How does a small protein get a grip on a face made of helices? On the flagellar protein FliJ, leucines, methionines and aromatic rings lie among lysines, an arginine and several acids. A binder has to cover the greasy parts while leaving the charged groups with either water or a partner.

The FliJ target sequence is: MAGDLSVLIRLHKHELDEKQKELKELYDRMEQLEEKQQQLQEAMEREKRAVEESGDDVHFTYAGFRRKADLERAALAKDMQKLEEKIFKTRDEMLDIFGEMKRYDIAQELRLRLEADERRLAETKSLDEIALETFRRNAE

The starting minibinder, 72 residues long, is: SLYYRVFKAVTAVADESQDGSDVIGFLLEFFQPADKNDYVTRSHEFTDLDGKKRTVTVTMDKKKNKVSVVVN

Here is the predicted structure of the unmutated complex.
């Protein structure tokens, strides 16, 4: 019986499920950062337009706003880069887990097939022995 | 990103499959770096929770930044 392989397959399925949940959380976080990035870009465009419509008295406040917005944009980009690296690593781990699980699945299928073939062969030999013994007794 | 959209769509299909890990294996094919084509379409047959055989088809067009997911 290939019960040990079945346990390994179930353990890898569980591990794969846990990694899938982790990857979902990472992608949800990336979406949040992308939303923040979009909101910041829209705020910068609104402020630029407002300054263009208002004249000279607000240009110095725009410079301060832009410096702060540029720093926030850079911080977002750095956080997004770190998250992208984590996502890539998690994806690679899932590929490794799935590859191992697939190899166990293939090994279990082969073992069960070989065991079934061995049982059929043994049964055929037993039936042949019974037929030969029956024939010998009747010929006598 | 395209991969996030594929991830979300295919994991939803996996949740409606009797063997979700099989559908996740199909998803992982899109993560492999050896695929150089800008237009990729792949299909996978699965059994839904009612026992019915279904096929999920994912098309990813990298040039147009589009993903299509169809379940039949």
């Amino acid at each position: 019986m290939a019960g040990d392989l079945s346990v390994l397959i179930r353990l890898h399925k569980h591990e794969l499920d846990e990694k899938q949940k982790e990857l979902k959380e990472l992608y949800d976080r990336m979406e949040q950062l992308e939303e923040k990035q979009q909101q910041l870009q829209e705020a910068m465009e609104r402020e630029k337009r407002a300054v263009e419509e208002s004249g000279d008295d607000v240009h110095f406040t725009y410079a301060g706003f832009r410096r702060k917005a540029d720093l926030e944009r850079a911080a977002l980009a750095k956080d997004m880069q770190k998250l992208e690296e984590k996502i890539f690593k998690t994806r690679d781990e899932m590929l490794d887990i799935f590859g191992e699980m697939k190899r166990y699945d293939i090994a279990q299928e082969l073992r069960l097939r070989l065991e079934a073939d061995e049982r059929r062969l043994a049964e055929t030999k037993s039936l042949d022995e019974i037929a030969l013994e029956t024939f010998r007794r009747n010929a006598e | 990103s395209l991969y996030y959209r594929v991830f979300k769509a295919v994991t939803a299909v996996a949740d409606e499959s009797q063997d979700g890990s099989d559908v996740i294996g199909f998803l992982l094919e899109f993560f492999q770096p050896a695929d150089k084509n800008d237009y990729v379409t792949r299909s996978h047959e699965f059994t839904d929770l009612d026992g019915k055989k279904r096929t999920v088809t994912v098309t990813m067009d990298k040039k147009k930044n589009k993903v299509s997911v169809v379940v039949n």

Every structure and binding outcome here is a computed prediction, with no measurement behind it. Mutations are always in the binder, and each variant is compared with the working design, the best one so far.

## Position 8

Binder K8, in the first helix, only grazes the target's E31. Can the K8H variant out-bind the starting design? No, it is predicted to fall far short, with no reliable bound arrangement. Losing a positive charge near an acid may matter, but so faint a contact hardly explains so large a loss.

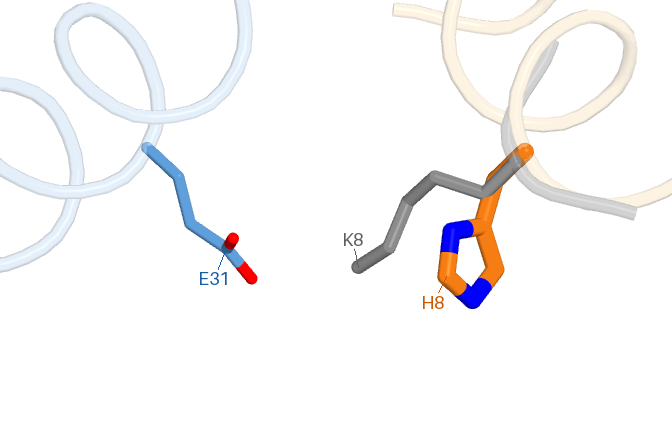
K8H laid onto the earlier pose near target E31, with the old side chain gray, the new one orange and the target's residues blue. Dashes in these pictures mark polar contacts in a single prediction; some don't hold up in repeat predictions, and the text doesn't count them.

## Positions 21, 32 and 41

In the binder's second helix, S21 rests against target K13 and M101, and Q32 brushes target L95. T41, on a strand, has no lasting contact. Suppose we claim that S21A, Q32R and T41K together impair recognition. True? Not true: predicted recognition improves, and this becomes the working design.

A21 keeps the serine's partners, R32 now lies against L95, and K41 stays off the interface. Arginine's long hydrocarbon stem may cover the leucine better, but none of the three mutations can take the credit alone.

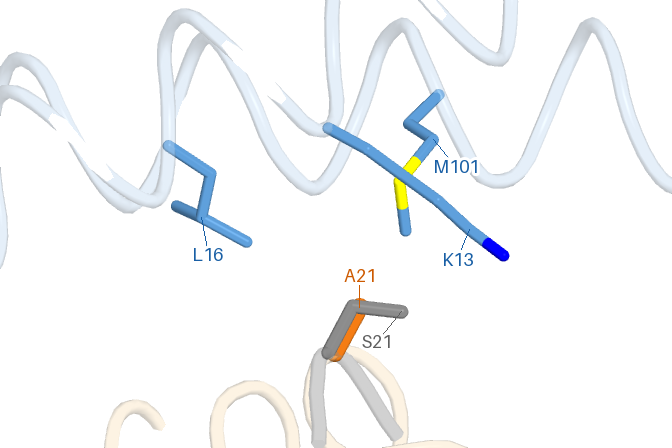
S21A beside target K13, L16 and M101.

## Position 4

Binder Y4 lies against target Y27 and E31 and hydrogen-bonds to target D28. After Y4E, is binding more or less avid? Much less, the model suggests, and no convincing pose emerges. The mutation probably costs twice, removing a ring that packs and donates a hydrogen bond while placing a negative charge beside two acids.

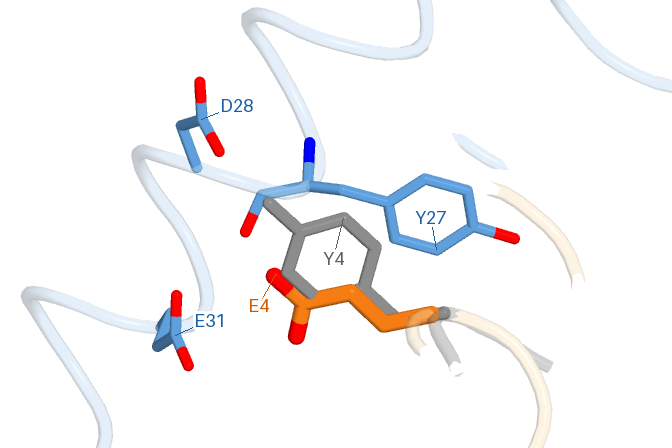
Y4E laid onto the earlier pose, with target Y27, D28 and E31.

## Position 7

Binder F7 nestles among target Q20, L23, K24 and Y27. Can F7Y, with one added hydroxyl, out-bind the working design? No, its computed binding is far weaker.

The tyrosine hydrogen-bonds to the backbone of Q20 and keeps the other three partners. Contacts appear elsewhere with target Y27, L95 and R91, but binder T11, A21 and I24 lose theirs with target Q20, K13 and L16, respectively. Accommodating the hydroxyl seems to shift the binder, so a new hydrogen bond need not be a net gain.

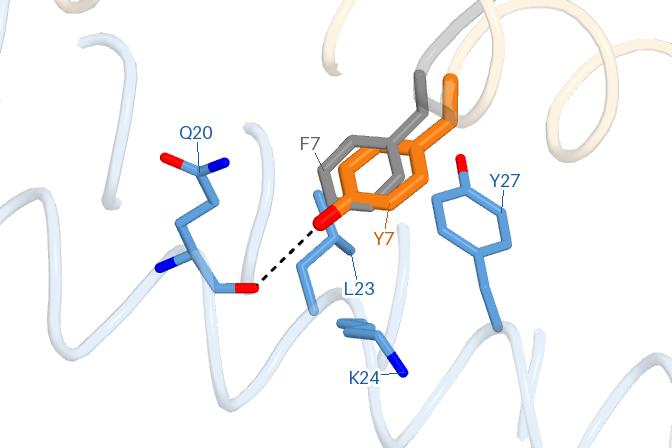
F7Y among target Q20, L23, K24 and Y27.

## Position 19

Binder D19 sits in a loop, just within reach of target K13. Is it true that D19F would impair recognition? True, and severely so in the prediction, which finds no trustworthy pose. A bulky, greasy ring may be a poor fit for this loop next to a lysine, though the slight original contact leaves the cause uncertain.

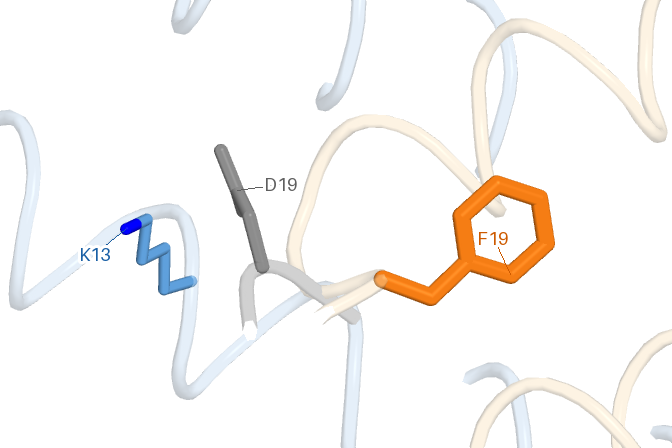
D19F laid onto the earlier pose near target K13.

## Position 21

Binder A21 touches target K13 and M101. Does A21E, an acid beside that lysine, make binding more or less avid? Far less avid, by the prediction. The glutamate still touches K13 but forms no salt bridge and loses M101, while binder L28 loses target L95. This spot likely has room only for something small.

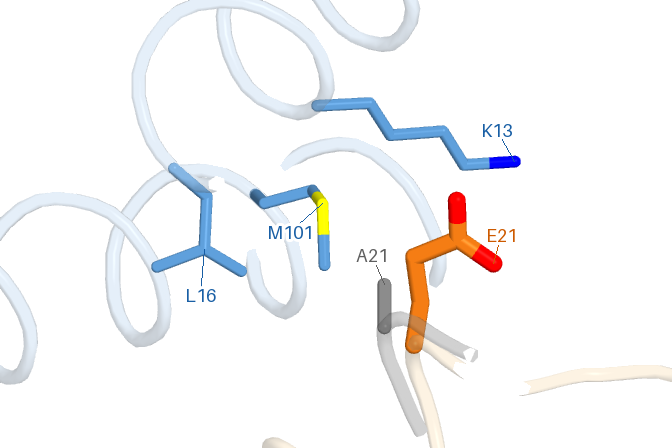
A21E with target K13, L16 and M101.

## Position 28

Binder L28 covers the hydrophobic patch of target M94, L95 and F98. Can the L28M variant do better? No, it is expected to bind far worse. Methionine reaches the same three residues, although binder R32 loses target L95. Perhaps branched leucine fits better than a flexible chain, but the contacts alone do not account for the size of the drop.

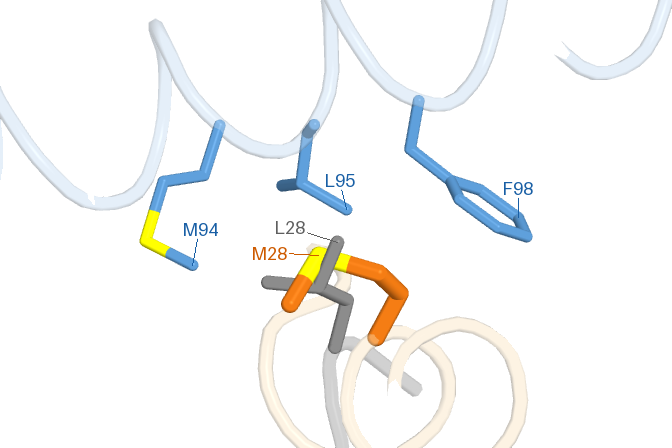
L28M against target M94, L95 and F98.

## Position 33

Binder P33, in the second helix, has no steady partner on FliJ. P33A would impair recognition: true or false? False. Modelled recognition improves, and P33A joins the working design.

The alanine makes no steady contact either, yet its surroundings change. Binder Y3 meets target Y27 and binder D35 forms a salt bridge with target R91, while binder L28 and F31 let go of target F98 and L23, respectively. Proline lacks the backbone NH that helices use for hydrogen bonding, so replacing it plausibly lets this helix settle differently.

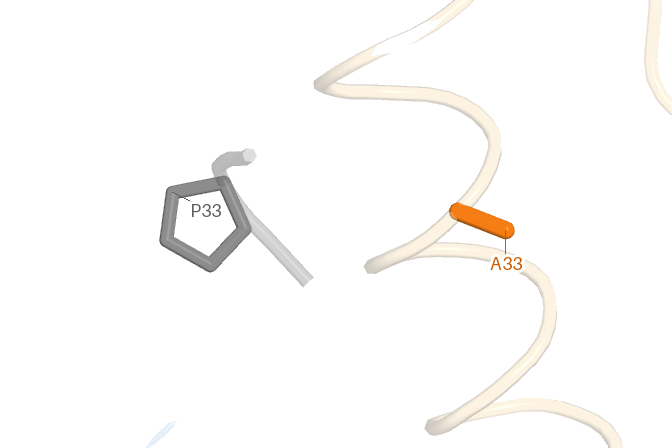
P33A, with the old binder laid onto the new pose and no target residue close enough to draw.

## Positions 7, 19 and 31

Binder F7 occupies its site by target L23 and Y27, D19 now pairs with target K13, and F31 leans on target R91. After F7Y, D19M and F31E, is binding more or less avid? Much less, according to the model, which cannot place the binder with confidence. F7Y was already damaging by itself and may suffice here; the other two cannot be judged separately.

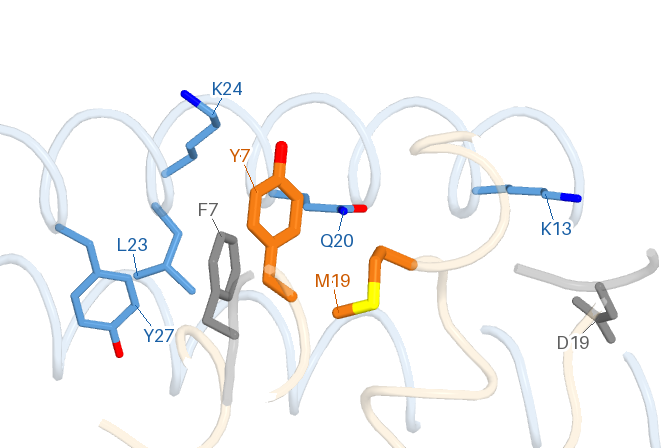
F7Y and D19M with target K13, Q20, L23, K24 and Y27.

## Positions 3, 22 and 28

Binder Y3 touches target Y27, D22 skims target F98, and L28 covers target M94 and L95. Can a variant with Y3R, D22V and L28Y out-bind the working design? No, it is predicted to fall far behind and has no dependable pose. A large tyrosine where even methionine was costly is a natural suspect, but it is not tested alone.

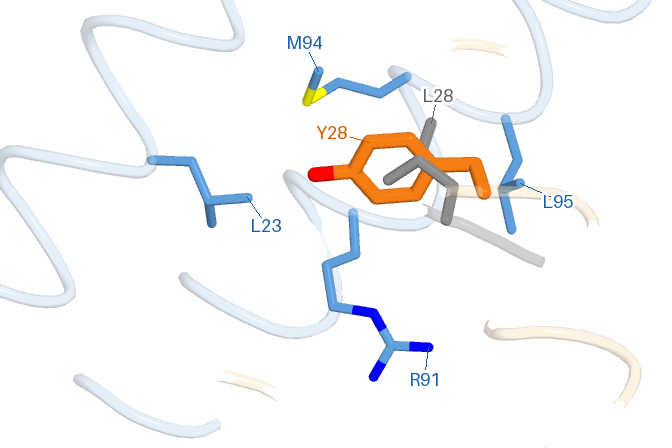
L28Y with target L23, R91, M94 and L95.

## Position 31

Binder F31 rests on target R91. Would you agree that F31L impairs recognition? The prediction does not: recognition stays about level, and the working design keeps F31. Leucine also rests on R91, and binder L28 joins it there, while binder D19 loses its salt bridge to target K13. Nonpolar contact with the arginine seems sufficient without an aromatic ring.

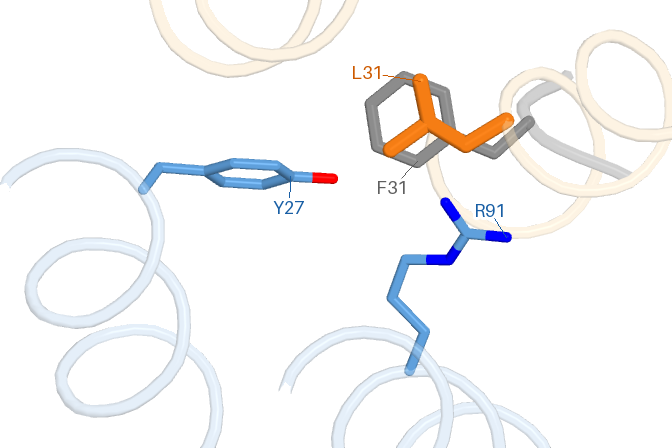
F31L near target Y27 and R91.

## Position 29

Binder E29, in the second helix, makes only glancing contact with target L95. After E29F, is binding more or less avid? More avid, the calculation suggests, and E29F is carried forward.

The ring settles on target L95 and F98, and binder D22 gains a salt bridge with target K102. A charge at the edge of a greasy patch has given way to a side chain that can shield it from water, which probably explains the gain.

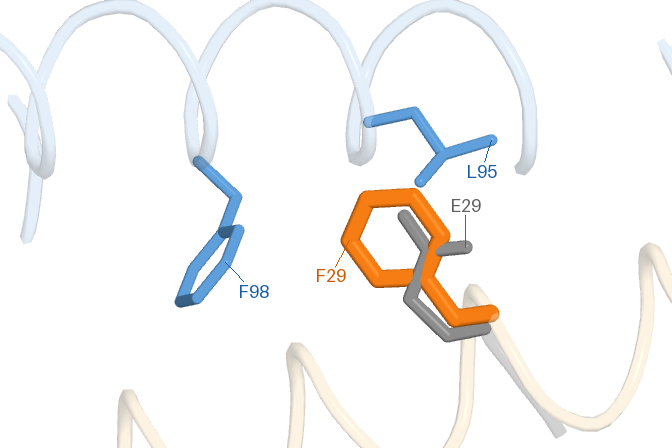
E29F against target L95 and F98.

## Positions 7, 29 and 32

Binder F7 contacts target Q20, L23, K24 and Y27; F29 covers target L95 and F98; and R32 also touches L95. Can F7L, F29A and R32P together beat the working design? No, predicted binding is far poorer, with no credible pose. Alanine gives up the ring over the hydrophobic patch and proline may distort the helix, but this variant cannot apportion the blame.

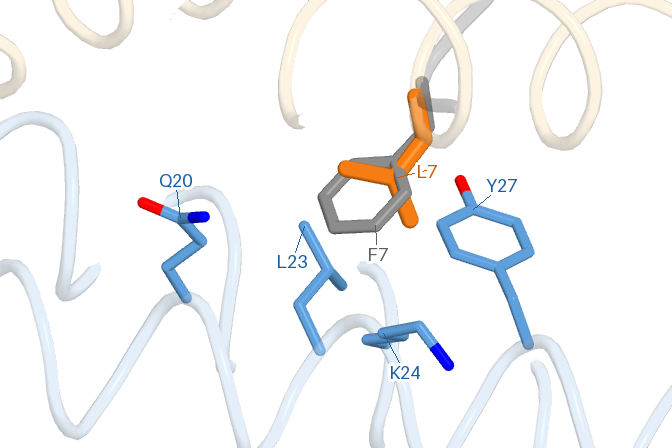
F7L among target Q20, L23, K24 and Y27.

## Positions 3, 21 and 32

Binder Y3 touches target Y27, A21 touches target K13 and M101, and R32 touches target L95. Consider the statement that Y3E, A21S and R32E impair recognition. True? Not true: computed recognition holds steady, and the working design stays.

All three keep their partners. E3 adds a hydrogen bond to Y27, and both new glutamates form salt bridges with target R91, though E32 also approaches target D92, another acid. Gains and costs may cancel. Serine's apparent tolerance fits the idea that position 21 needs to be small.

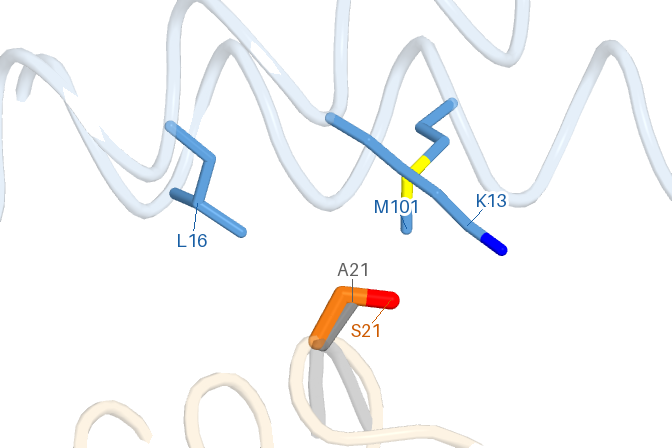
A21S with target K13, L16 and M101.

## Positions 22, 28 and 35

Binder D22 and D35 form salt bridges with target K102 and R91, respectively, and L28 sits on target M94 and L95. After D22Q, L28N and D35H, is binding more or less avid? Far less, in a prediction that yields no reliable pose. Two acids disappear and a polar amide faces the greasy patch; any of these could contribute.

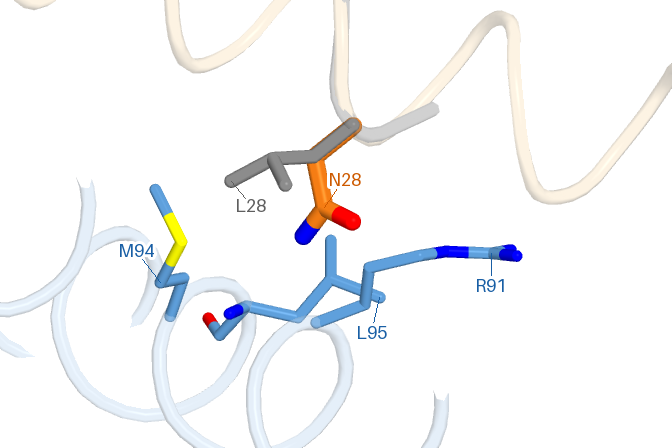
L28N laid onto the earlier pose, with target R91, M94 and L95.

## Threonine at position 7

Binder F7 spans target Q20, L23, K24 and Y27. Can the F7T variant out-bind the working design? No, it falls short in the model. Threonine retains only K24, and new contacts from binder L28 to target R91 and binder F31 to target Y27 do not make up the difference. It is probably too small and polar to fill the site.

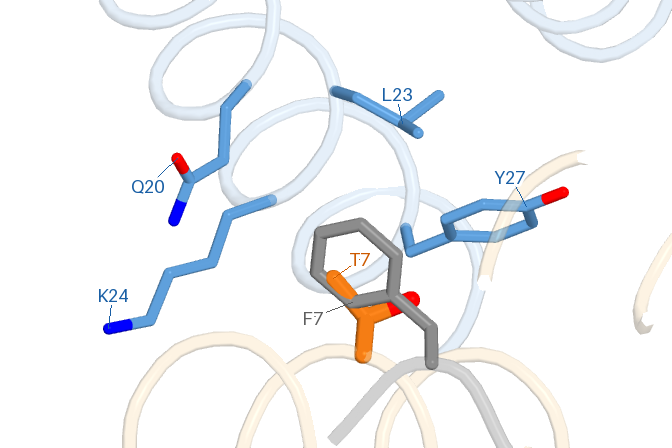
F7T with target Q20, L23, K24 and Y27.

## Position 32

Binder R32 lies along target L95. Reversing its charge with R32E alone would impair recognition: true? Not true. Predicted recognition is about the same, and R32 is retained. The glutamate still touches L95 and pairs with target R91, but sits close to target D92. With opposite charges side by side on FliJ, attraction and repulsion may roughly balance.

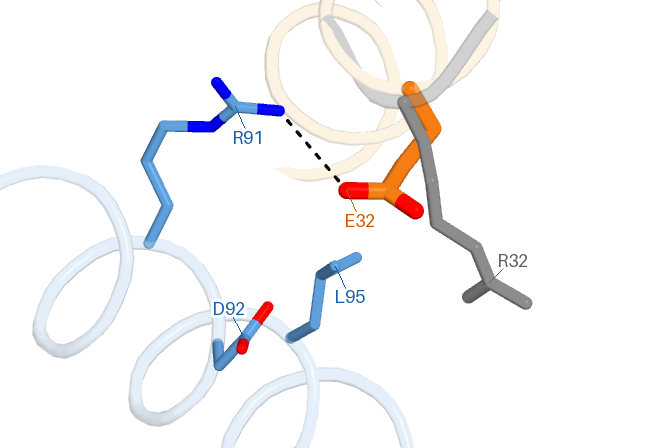
R32E near target R91, D92 and L95.

## Glycine at position 19

Binder D19 is again only in fleeting contact with target K13. After D19G, is binding more or less avid? Apparently neither: modelled binding is little changed, and D19 stays. Glycine has no lasting contact, so the aspartate seems dispensable. The trouble with D19F therefore probably came from the added ring more than from the lost charge.

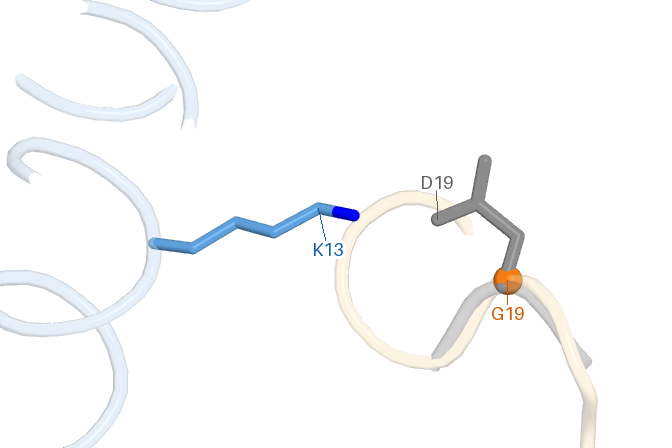
D19G near target K13.

## Leucine at position 7

Binder F7 sits against target Q20, L23, K24 and Y27. Can F7L by itself out-bind the working design? No, the prediction is a tie, and F7 remains.

Leucine loses Q20 but holds the other three, and binder T11 now touches and hydrogen-bonds to target K24. A sizeable nonpolar side chain appears to be enough here. That also points to F29A, R32P or the combination as the source of the earlier triple variant's loss.

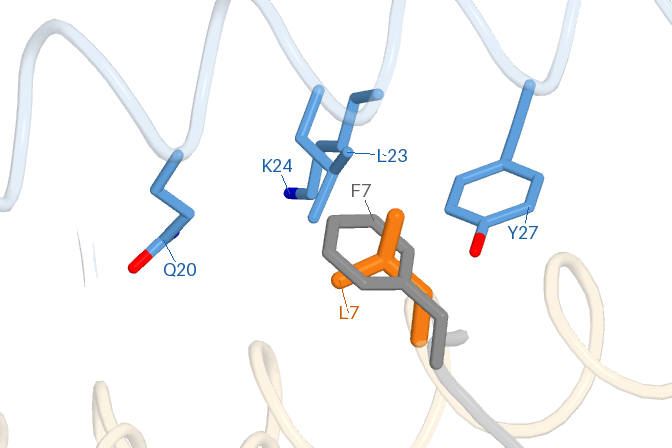
F7L with target Q20, L23, K24 and Y27.

## What FliJ asks of a binder

The best design carries S21A, E29F, Q32R, P33A and T41K. It is predicted to bind far better than the start, with a confidently modelled interface.

Its sequence is: SLYYRVFKAVTAVADESQDGADVIGFLLFFFRAADKNDYVKRSHEFTDLDGKKRTVTVTMDKKKNKVSVVVN

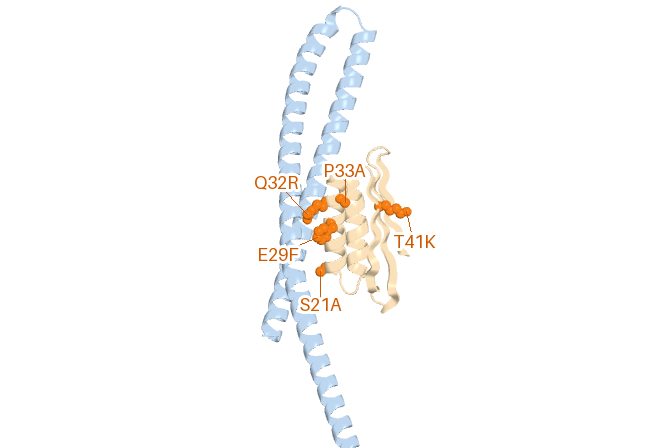
The final complex, with the target pale blue, the binder pale orange and side chains that differ from the start as orange spheres.

On the binder's first helix, the predictions favor tyrosine over glutamate at position 4, where it meets target Y27, D28 and E31. At position 7 they favor phenylalanine or leucine against target L23, K24 and Y27, and disfavor threonine and especially tyrosine. Lysine is preferred to histidine at position 8, for reasons that remain unclear.

On the second helix, they favor a small residue at 21 beside target K13 and M101, leucine at 28 and phenylalanine at 29 over target M94, L95 and F98, and alanine in place of proline at 33. Binder D22 and D35 supply salt bridges to target K102 and R91, though neither is tested alone. There is latitude at 31 for phenylalanine or leucine, at 32 for either charge, and at loop position 19 for aspartate or glycine, but not phenylalanine.

Overall, the predictions favor well-fitted nonpolar side chains over FliJ's greasy patches, with charges left at the edges. They argue against an acid facing the target's acidic pair, extra bulk at 19 or 21, and assuming that a look-alike substitution at 7 or 28 is harmless.